# Reading a minibinder's interface with a Nannocystis peroxiredoxin

The surface this binder covers on a peroxiredoxin from Nannocystis is made mostly of loops, with a short stretch of helix and a little strand alongside. It mixes nonpolar and acidic side chains with exposed backbone. The binder is a 64-residue miniprotein that meets this surface mainly through its fourth strand and its helix.

Target sequence: MSALRPRALLTCLLGLVLLPACEGKPGVGASGKTGGAAPVLALGAPVPPFAGTTLRGEPLSLADLRGRVVLLNVWATWCDPCREELPDLQALHVRHEAEGLTVVGVSTDAARDAKTLRNMVSGFGLTYPVIHDERNVVGGPFQVVGYPASFLIDRAGNLRWRRDGLIPTGDPELAAALTAALAEPAP

Starting binder: MEIYISPDGSTIIVVGPDPDGDPDIVHPKVYKVPKEPGKPPKLVMKQKYEKEDLDVFVERVKAL

The predicted pose of the binder on its target:
């Protein structure tokens, strides 16, 4: 007659759980690779990196355009207000190209719509580069809500002005921002 | 068809069906109402969106 000892627990330890296969792999990969967050899109700050292939088959990146003022225009062929502003964008490109402006079109049309995109660019007589961004790589980093979306990037690669939606013909905010950006020297 | 209006009445979102007939896709259209009296709303922005995510689009437009 001897009683007593309620002891809960536990565990054994002999339980050598043999898990030899797990050493040295898990949890390592992404941390070494993603050392920093993408740049936040903000007025006066550097824009996120962006690059693609133009409809002429040429690689183009925003980094290649440093020293120029860039008007980045994100659009799609099915977007009525996008088409409405294309003549005005073309006119800006031609007028200011010698002063250092480059308009860059970025179409987010699906890959299957590539012929429609080429025909529209040709039909509007666009002479500025157009990137077919069929995977919508631009949309997240540039915080695109809807189309059109336009971003004025100065010679140093900083965001000077953005427009969500149609740019009115002769828009005074764009005209002022563009004039100021073109007057600044290349860095 | 759904219609959303900003509190000050300056922004109108009209949500239409997919022209290709996909029941899971909607085409929101964003109109701006001019300050000048008597001028009609102007279509200024479009998107294609999953119908189930329409509220996300509406909130993002409100934040612009």
């Amino acid at each position: 007659m001897s009683a007593l000892r309620p002891r809960a627990l536990l565990t054994c330890l002999l339980g050598l759980v043999l898990l030899p296969a797990c050493e040295g792999k898990p949890g390592v990969g992404a941390s070494g690779k993603t050392g920093g967050a993408a740049p936040v899109l903000a007025l006066g700050a550097p824009v996120p990196p962006f690059a693609g292939t133009t409809l002429r088959g040429e690689p183009l990146s925003l980094a290649d355009l440093r020293g120029r003022v860039v008007l980045l225009n994100v659009w799609a062929t099915w977007c009525d207000p996008c088409r409405e502003e294309l003549p005005d964008l073309q006119a800006l490109h031609v007028r200011h190209e010698a002063e250092g402006l480059t308009v860059v079109g970025v179409s987010t049309d699906a890959a299957r719509d590539a012929k429609t995109l080429r025909n529209m660019v040709s039909g509007f007589g666009l002479t500025y580069p157009v990137i077919h961004d069929e995977r919508n790589v631009v949309g997240g980093p540039f915080q695109v809500v809807g189309y059109p979306a336009s971003f004025l990037i100065d010679r140093a690669g900083n965001l000077r002005w953005r427009r969500d939606g149609l740019i009115p013909t002769g828009d005074p905010e764009l005209a002022a921002a563009l004039t100021a950006a073109l007057a600044e020297p290349a860095p | 068809m759904e219609i959303y209006i900003s509190p000050d009445g300056s922004t109108i979102i009209v949500v239409g069906p997919d022209p290709d007939g996909d029941p899971d896709i909607v085409h929101p259209k964003v109109y701006k109402v001019p300050k000048e009296p008597g001028k009609p709303p102007k279509l200024v922005m479009k998107q294609k969106y999953e119908k189930e995510d329409l509220d996300v689009f509406v909130e993002r437009v409100k934040a612009l």

Every structure and outcome here reflects how a structure prediction model sees the interface, and none comes from an experiment. Each candidate is made from the best design so far and compared with it.

## M45W

What happens when binder M45, in the fourth strand, becomes tryptophan? Predicted binding is much weaker. The methionine lies against target G146, Y147 and G165, whereas the tryptophan variant cannot be placed with confidence. Glycines let a partner come very close to the backbone, so a flexible side chain probably fits where a rigid double ring cannot.

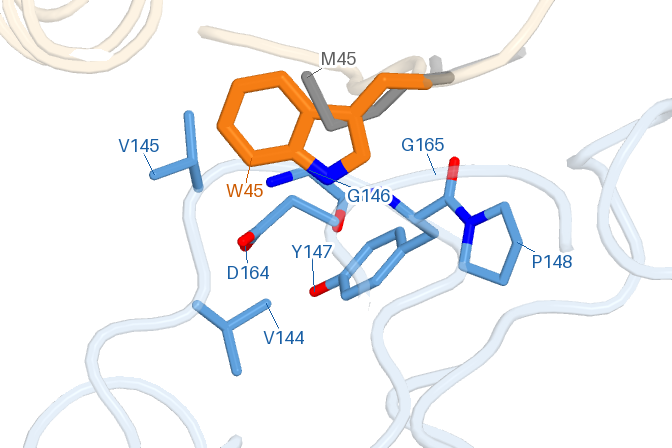
M45W is laid onto the earlier pose, with the old side chain gray, the new one orange and target residues, including G146, Y147 and G165, blue. Dashes in these pictures mark polar contacts in a single prediction; the text counts only contacts that most of the models share.

## L43R

How does the same strand respond to L43R? This candidate is also predicted to bind far more weakly. The leucine rests on target P81, and with arginine no reliable pose emerges. A long, charged side chain is plausibly a poor partner for proline's nonpolar ring.

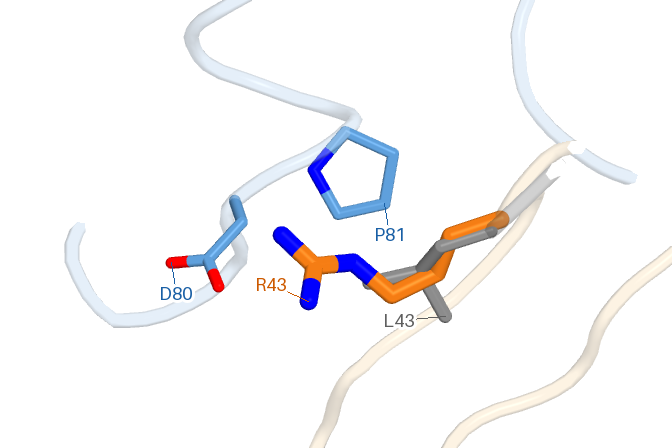
L43R is laid onto the earlier pose beside target D80 and P81.

## L64K

What does a lysine do at the binder's last position? L64K weakens predicted binding sharply. The leucine touches target V145 and D164. The lysine forms a salt bridge with D164 but also comes near the like charge of target R162, which may offset the gain. Binder Q47 and R60 lose their hydrogen bonds to the target backbone as well.

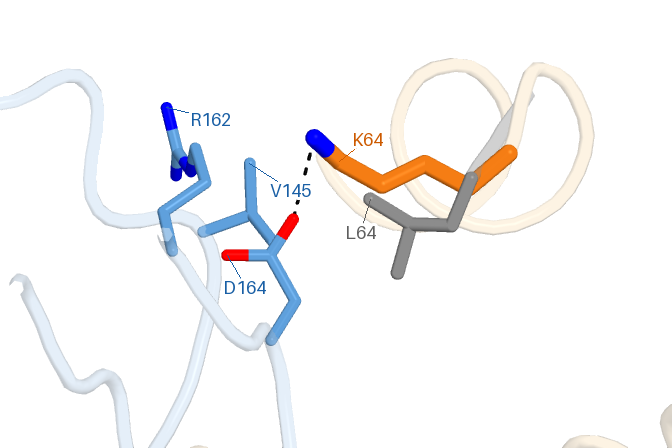
L64K is shown with target V145, R162 and D164.

## L64A

And if that leucine becomes alanine? Predicted binding is again much weaker. Alanine makes no lasting contact, the binder shifts, and the same hydrogen bonds disappear, despite new contacts from binder M45 and Y49. Taken together, the two changes suggest that this position benefits from a sizeable nonpolar side chain.

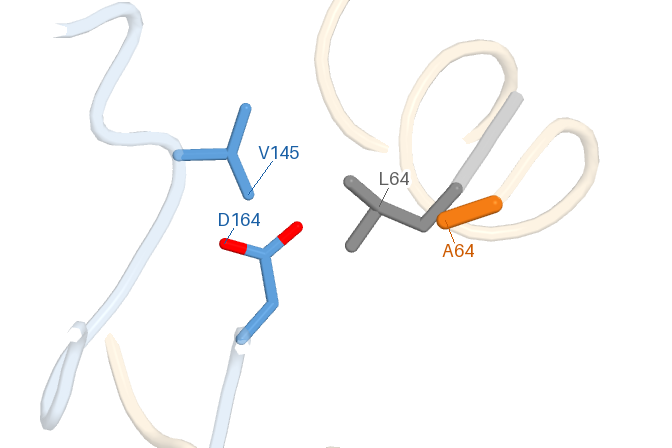
L64A appears beside target V145 and D164.

## L43Y

Back in the fourth strand, how does L43Y fare? It gives far weaker predicted binding. Tyrosine still lies against target P81, but the pose moves and binder K46 loses its own contact with that proline. Like arginine, tyrosine is longer and more polar than leucine, so the site seems to prefer something compact and nonpolar.

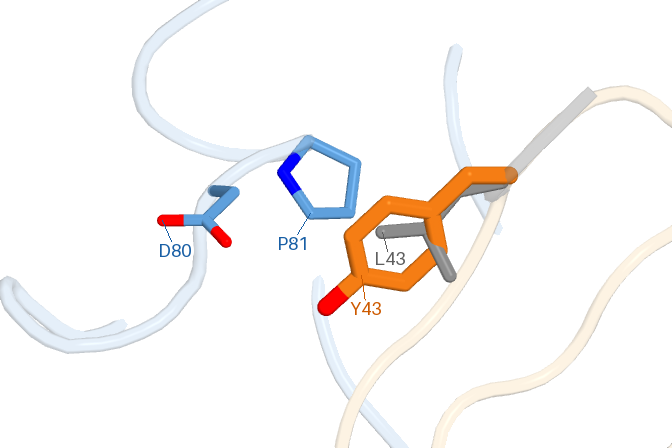
L43Y is drawn with target D80 and P81.

## Q47M

What follows from Q47M, farther along the strand? Binding is predicted to be weaker. Glutamine hydrogen bonds to the backbone of target V145 and rests against target G146 and Y147. Methionine touches all three, but the bond is gone and the binder shifts. Nonpolar contact apparently does not replace what the amide provides.

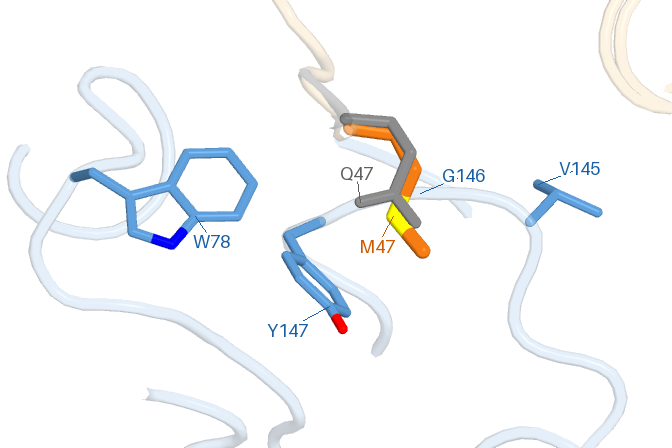
Q47M is shown among target W78, V145, G146 and Y147.

## K42E

What does reversing a charge with K42E do? Predicted binding weakens. The lysine forms a salt bridge with target E84 and touches target L166, while glutamate holds neither, as might be expected of one acid placed near another. A new salt bridge between binder E52 and target R7 does not appear to compensate.

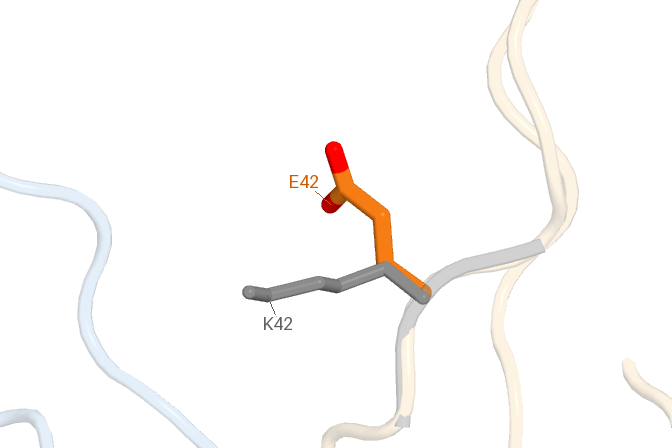
K42E is shown with the old binder laid onto the new pose and no target residue near enough to draw.

## F57I

In the helix, how does isoleucine compare with binder F57? F57I leaves predicted binding much weaker. The phenylalanine reaches target V145, but the shorter, branched isoleucine finds no steady partner. The pose moves, and binder Q47, R60 and L64 each lose an interaction with target V144 or V145. The ring may help seat the helix against that loop.

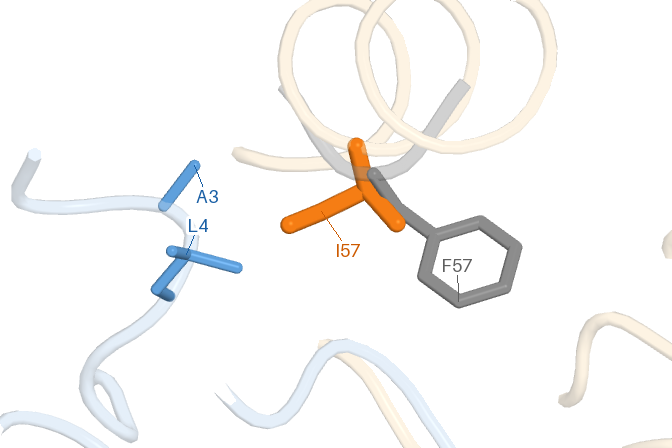
F57I is shown with target A3 and L4, with the old binder laid onto the new pose.

## V61Y

One helical turn later, what comes of V61Y? The result is far weaker predicted binding. Valine only grazes target V145, and tyrosine makes fuller contact. However, the binder shifts, its R60 loses a backbone hydrogen bond, and its L64 leaves target D164. The added bulk may disturb how the helix sits.

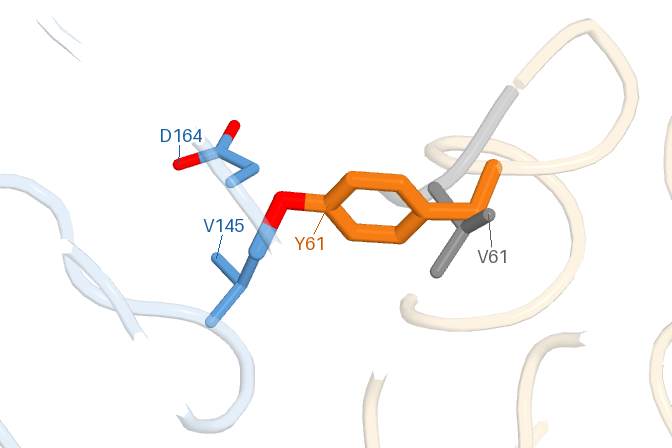
V61Y appears with target V145 and D164.

## K62F

What about the next helix position, with K62F? Predicted binding is stronger, and the change is carried forward. Neither lysine nor phenylalanine holds a contact with the target. Elsewhere, binder M45 gains contact with target D164, while binder R60 loses its bond to target V144 and binder L64 leaves target V145. These contacts do not explain the gain, which may arise within the binder's own fold.

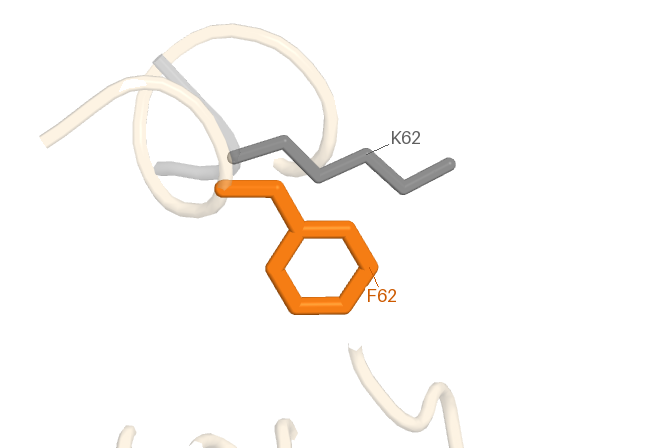
K62F is shown with the old binder laid onto the new pose and no target residue within drawing range.

## V61L

With F62 in place, how does the modest change V61L turn out? The candidate is predicted to bind much more weakly. Valine's glancing contact with target V145 gives way to no steady contact, and the pose shifts. Binder D22 loses a salt bridge to target K25, and binder I25 and K48 separate from target V28. Both replacements tried here are larger than valine, which suggests that space is limited.

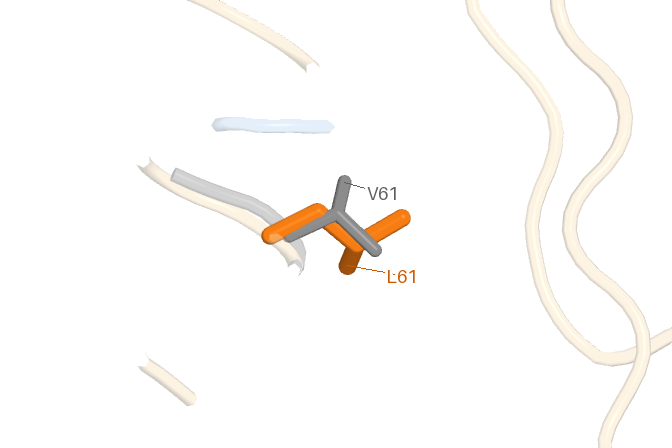
V61L is shown with the old binder laid onto the new pose and no target residue close enough to include.

## D53Q

Does removing a charge from the helix with D53Q matter? Predicted binding is essentially unchanged, so D53 stays. The aspartate touches and hydrogen bonds to target S31, whereas glutamine merely brushes target A30. That bond, outside the main site, seems to contribute little.

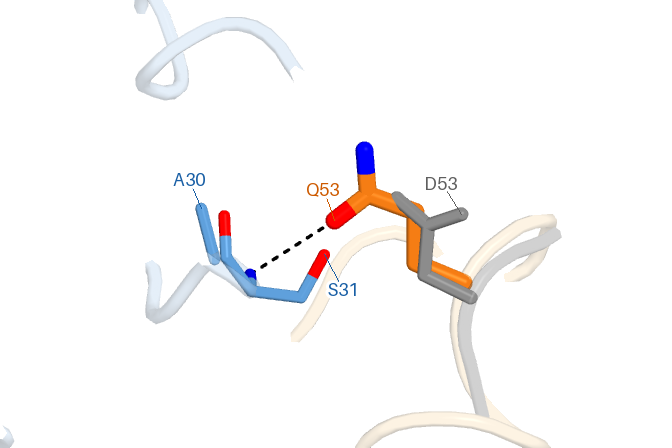
D53Q is drawn beside target A30 and S31.

## Q47F

How does an aromatic ring serve in place of binder Q47? Q47F makes predicted binding far weaker. Phenylalanine lies against target V145, G146 and Y147 but cannot make glutamine's hydrogen bond to the backbone. The binder moves and loses contacts with target K25 and V28. As with methionine, the missing amide is a likely cause.

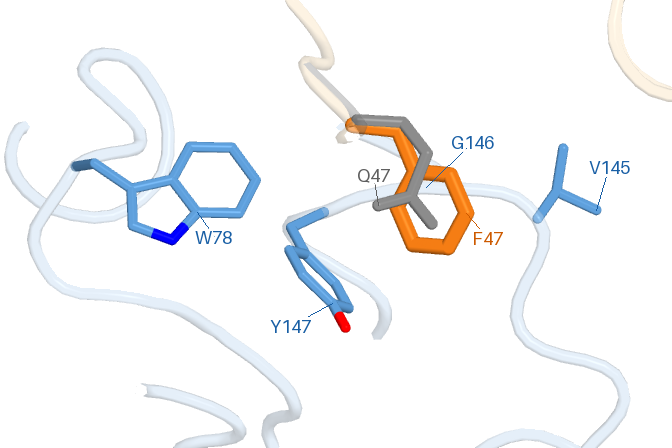
Q47F is shown with target W78, V145, G146 and Y147, with the old binder laid onto the new pose.

## Q47Y

And what if the ring carries a hydroxyl, as in Q47Y? Much weaker binding is predicted here too. Tyrosine touches the same residues as phenylalanine, and the shifted binder loses the same outlying contacts. Its hydroxyl does not restore the bond to target V145, so the donor probably needs glutamine's reach and geometry.

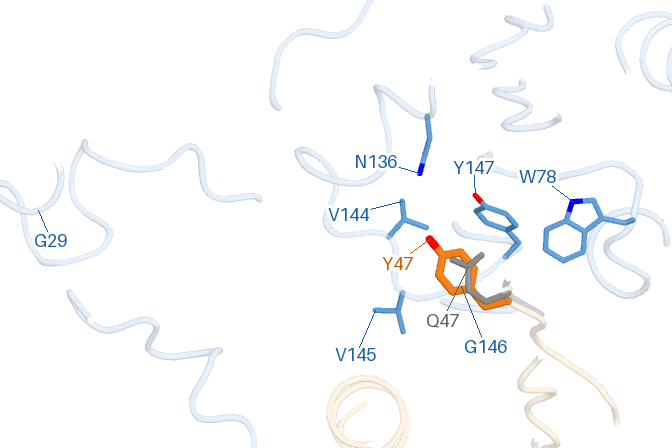
Q47Y appears among target residues including W78, V145, G146 and Y147.

## Y49V

What is the effect of Y49V in the fourth strand? It strengthens predicted binding, and the change is kept. Tyrosine touches target G29 and hydrogen bonds to the backbone of target A30, while valine has no lasting target contact. The pose shifts, and binder D22, I25 and Q47 lose contacts with target K25, V28 and Y147, respectively. These losses do not account for the improvement, though valine's preference for strands could play a part.

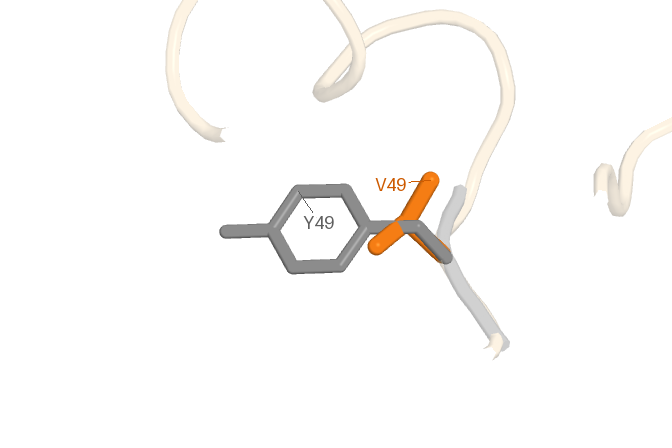
Y49V is shown with the old binder laid onto the new pose and no target residue near enough to appear.

## The design with K62F and Y49V

The best design overall carries K62F and Y49V, and its predicted binding is much stronger than that of the starting binder.

Final binder: MEIYISPDGSTIIVVGPDPDGDPDIVHPKVYKVPKEPGKPPKLVMKQKVEKEDLDVFVERVFAL

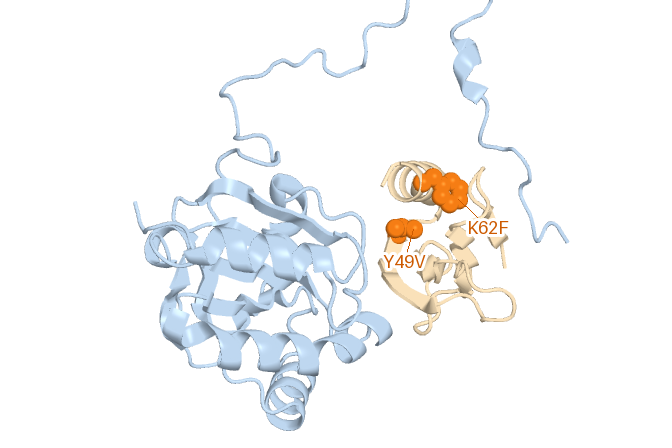
The whole final complex has the target in pale blue, the binder in pale orange and the changed side chains, V49 and F62, as orange spheres.

## What this target wants from a binder

The predictions favor a strand that hydrogen bonds to the target's exposed backbone. Binder V44 and K46 pair backbone to backbone with target L166 and Y147, while binder K46 and Q47 also bond to the backbone of target W78 and V145. At binder position 47, glutamine is preferred over methionine or the aromatic rings tried.

Around those bonds, the favored binder has a positive charge at 42 facing target E84, a compact nonpolar side chain at 43 on target P81, and a slim, flexible one at 45 over target G146 and G165. Binder K48 rests on target W78, though no alternative is tested there. Farther along the binder, the predictions favor an aromatic ring at 57 against target V145, a small valine at 61 and leucine at 64.

They disfavor extra bulk at binder positions 43, 45 and 61, an acid at 42, and lysine or alanine at 64. They also reward attention to positions without direct contacts, since binder V49 and F62 each strengthen predicted binding without steadily touching the target.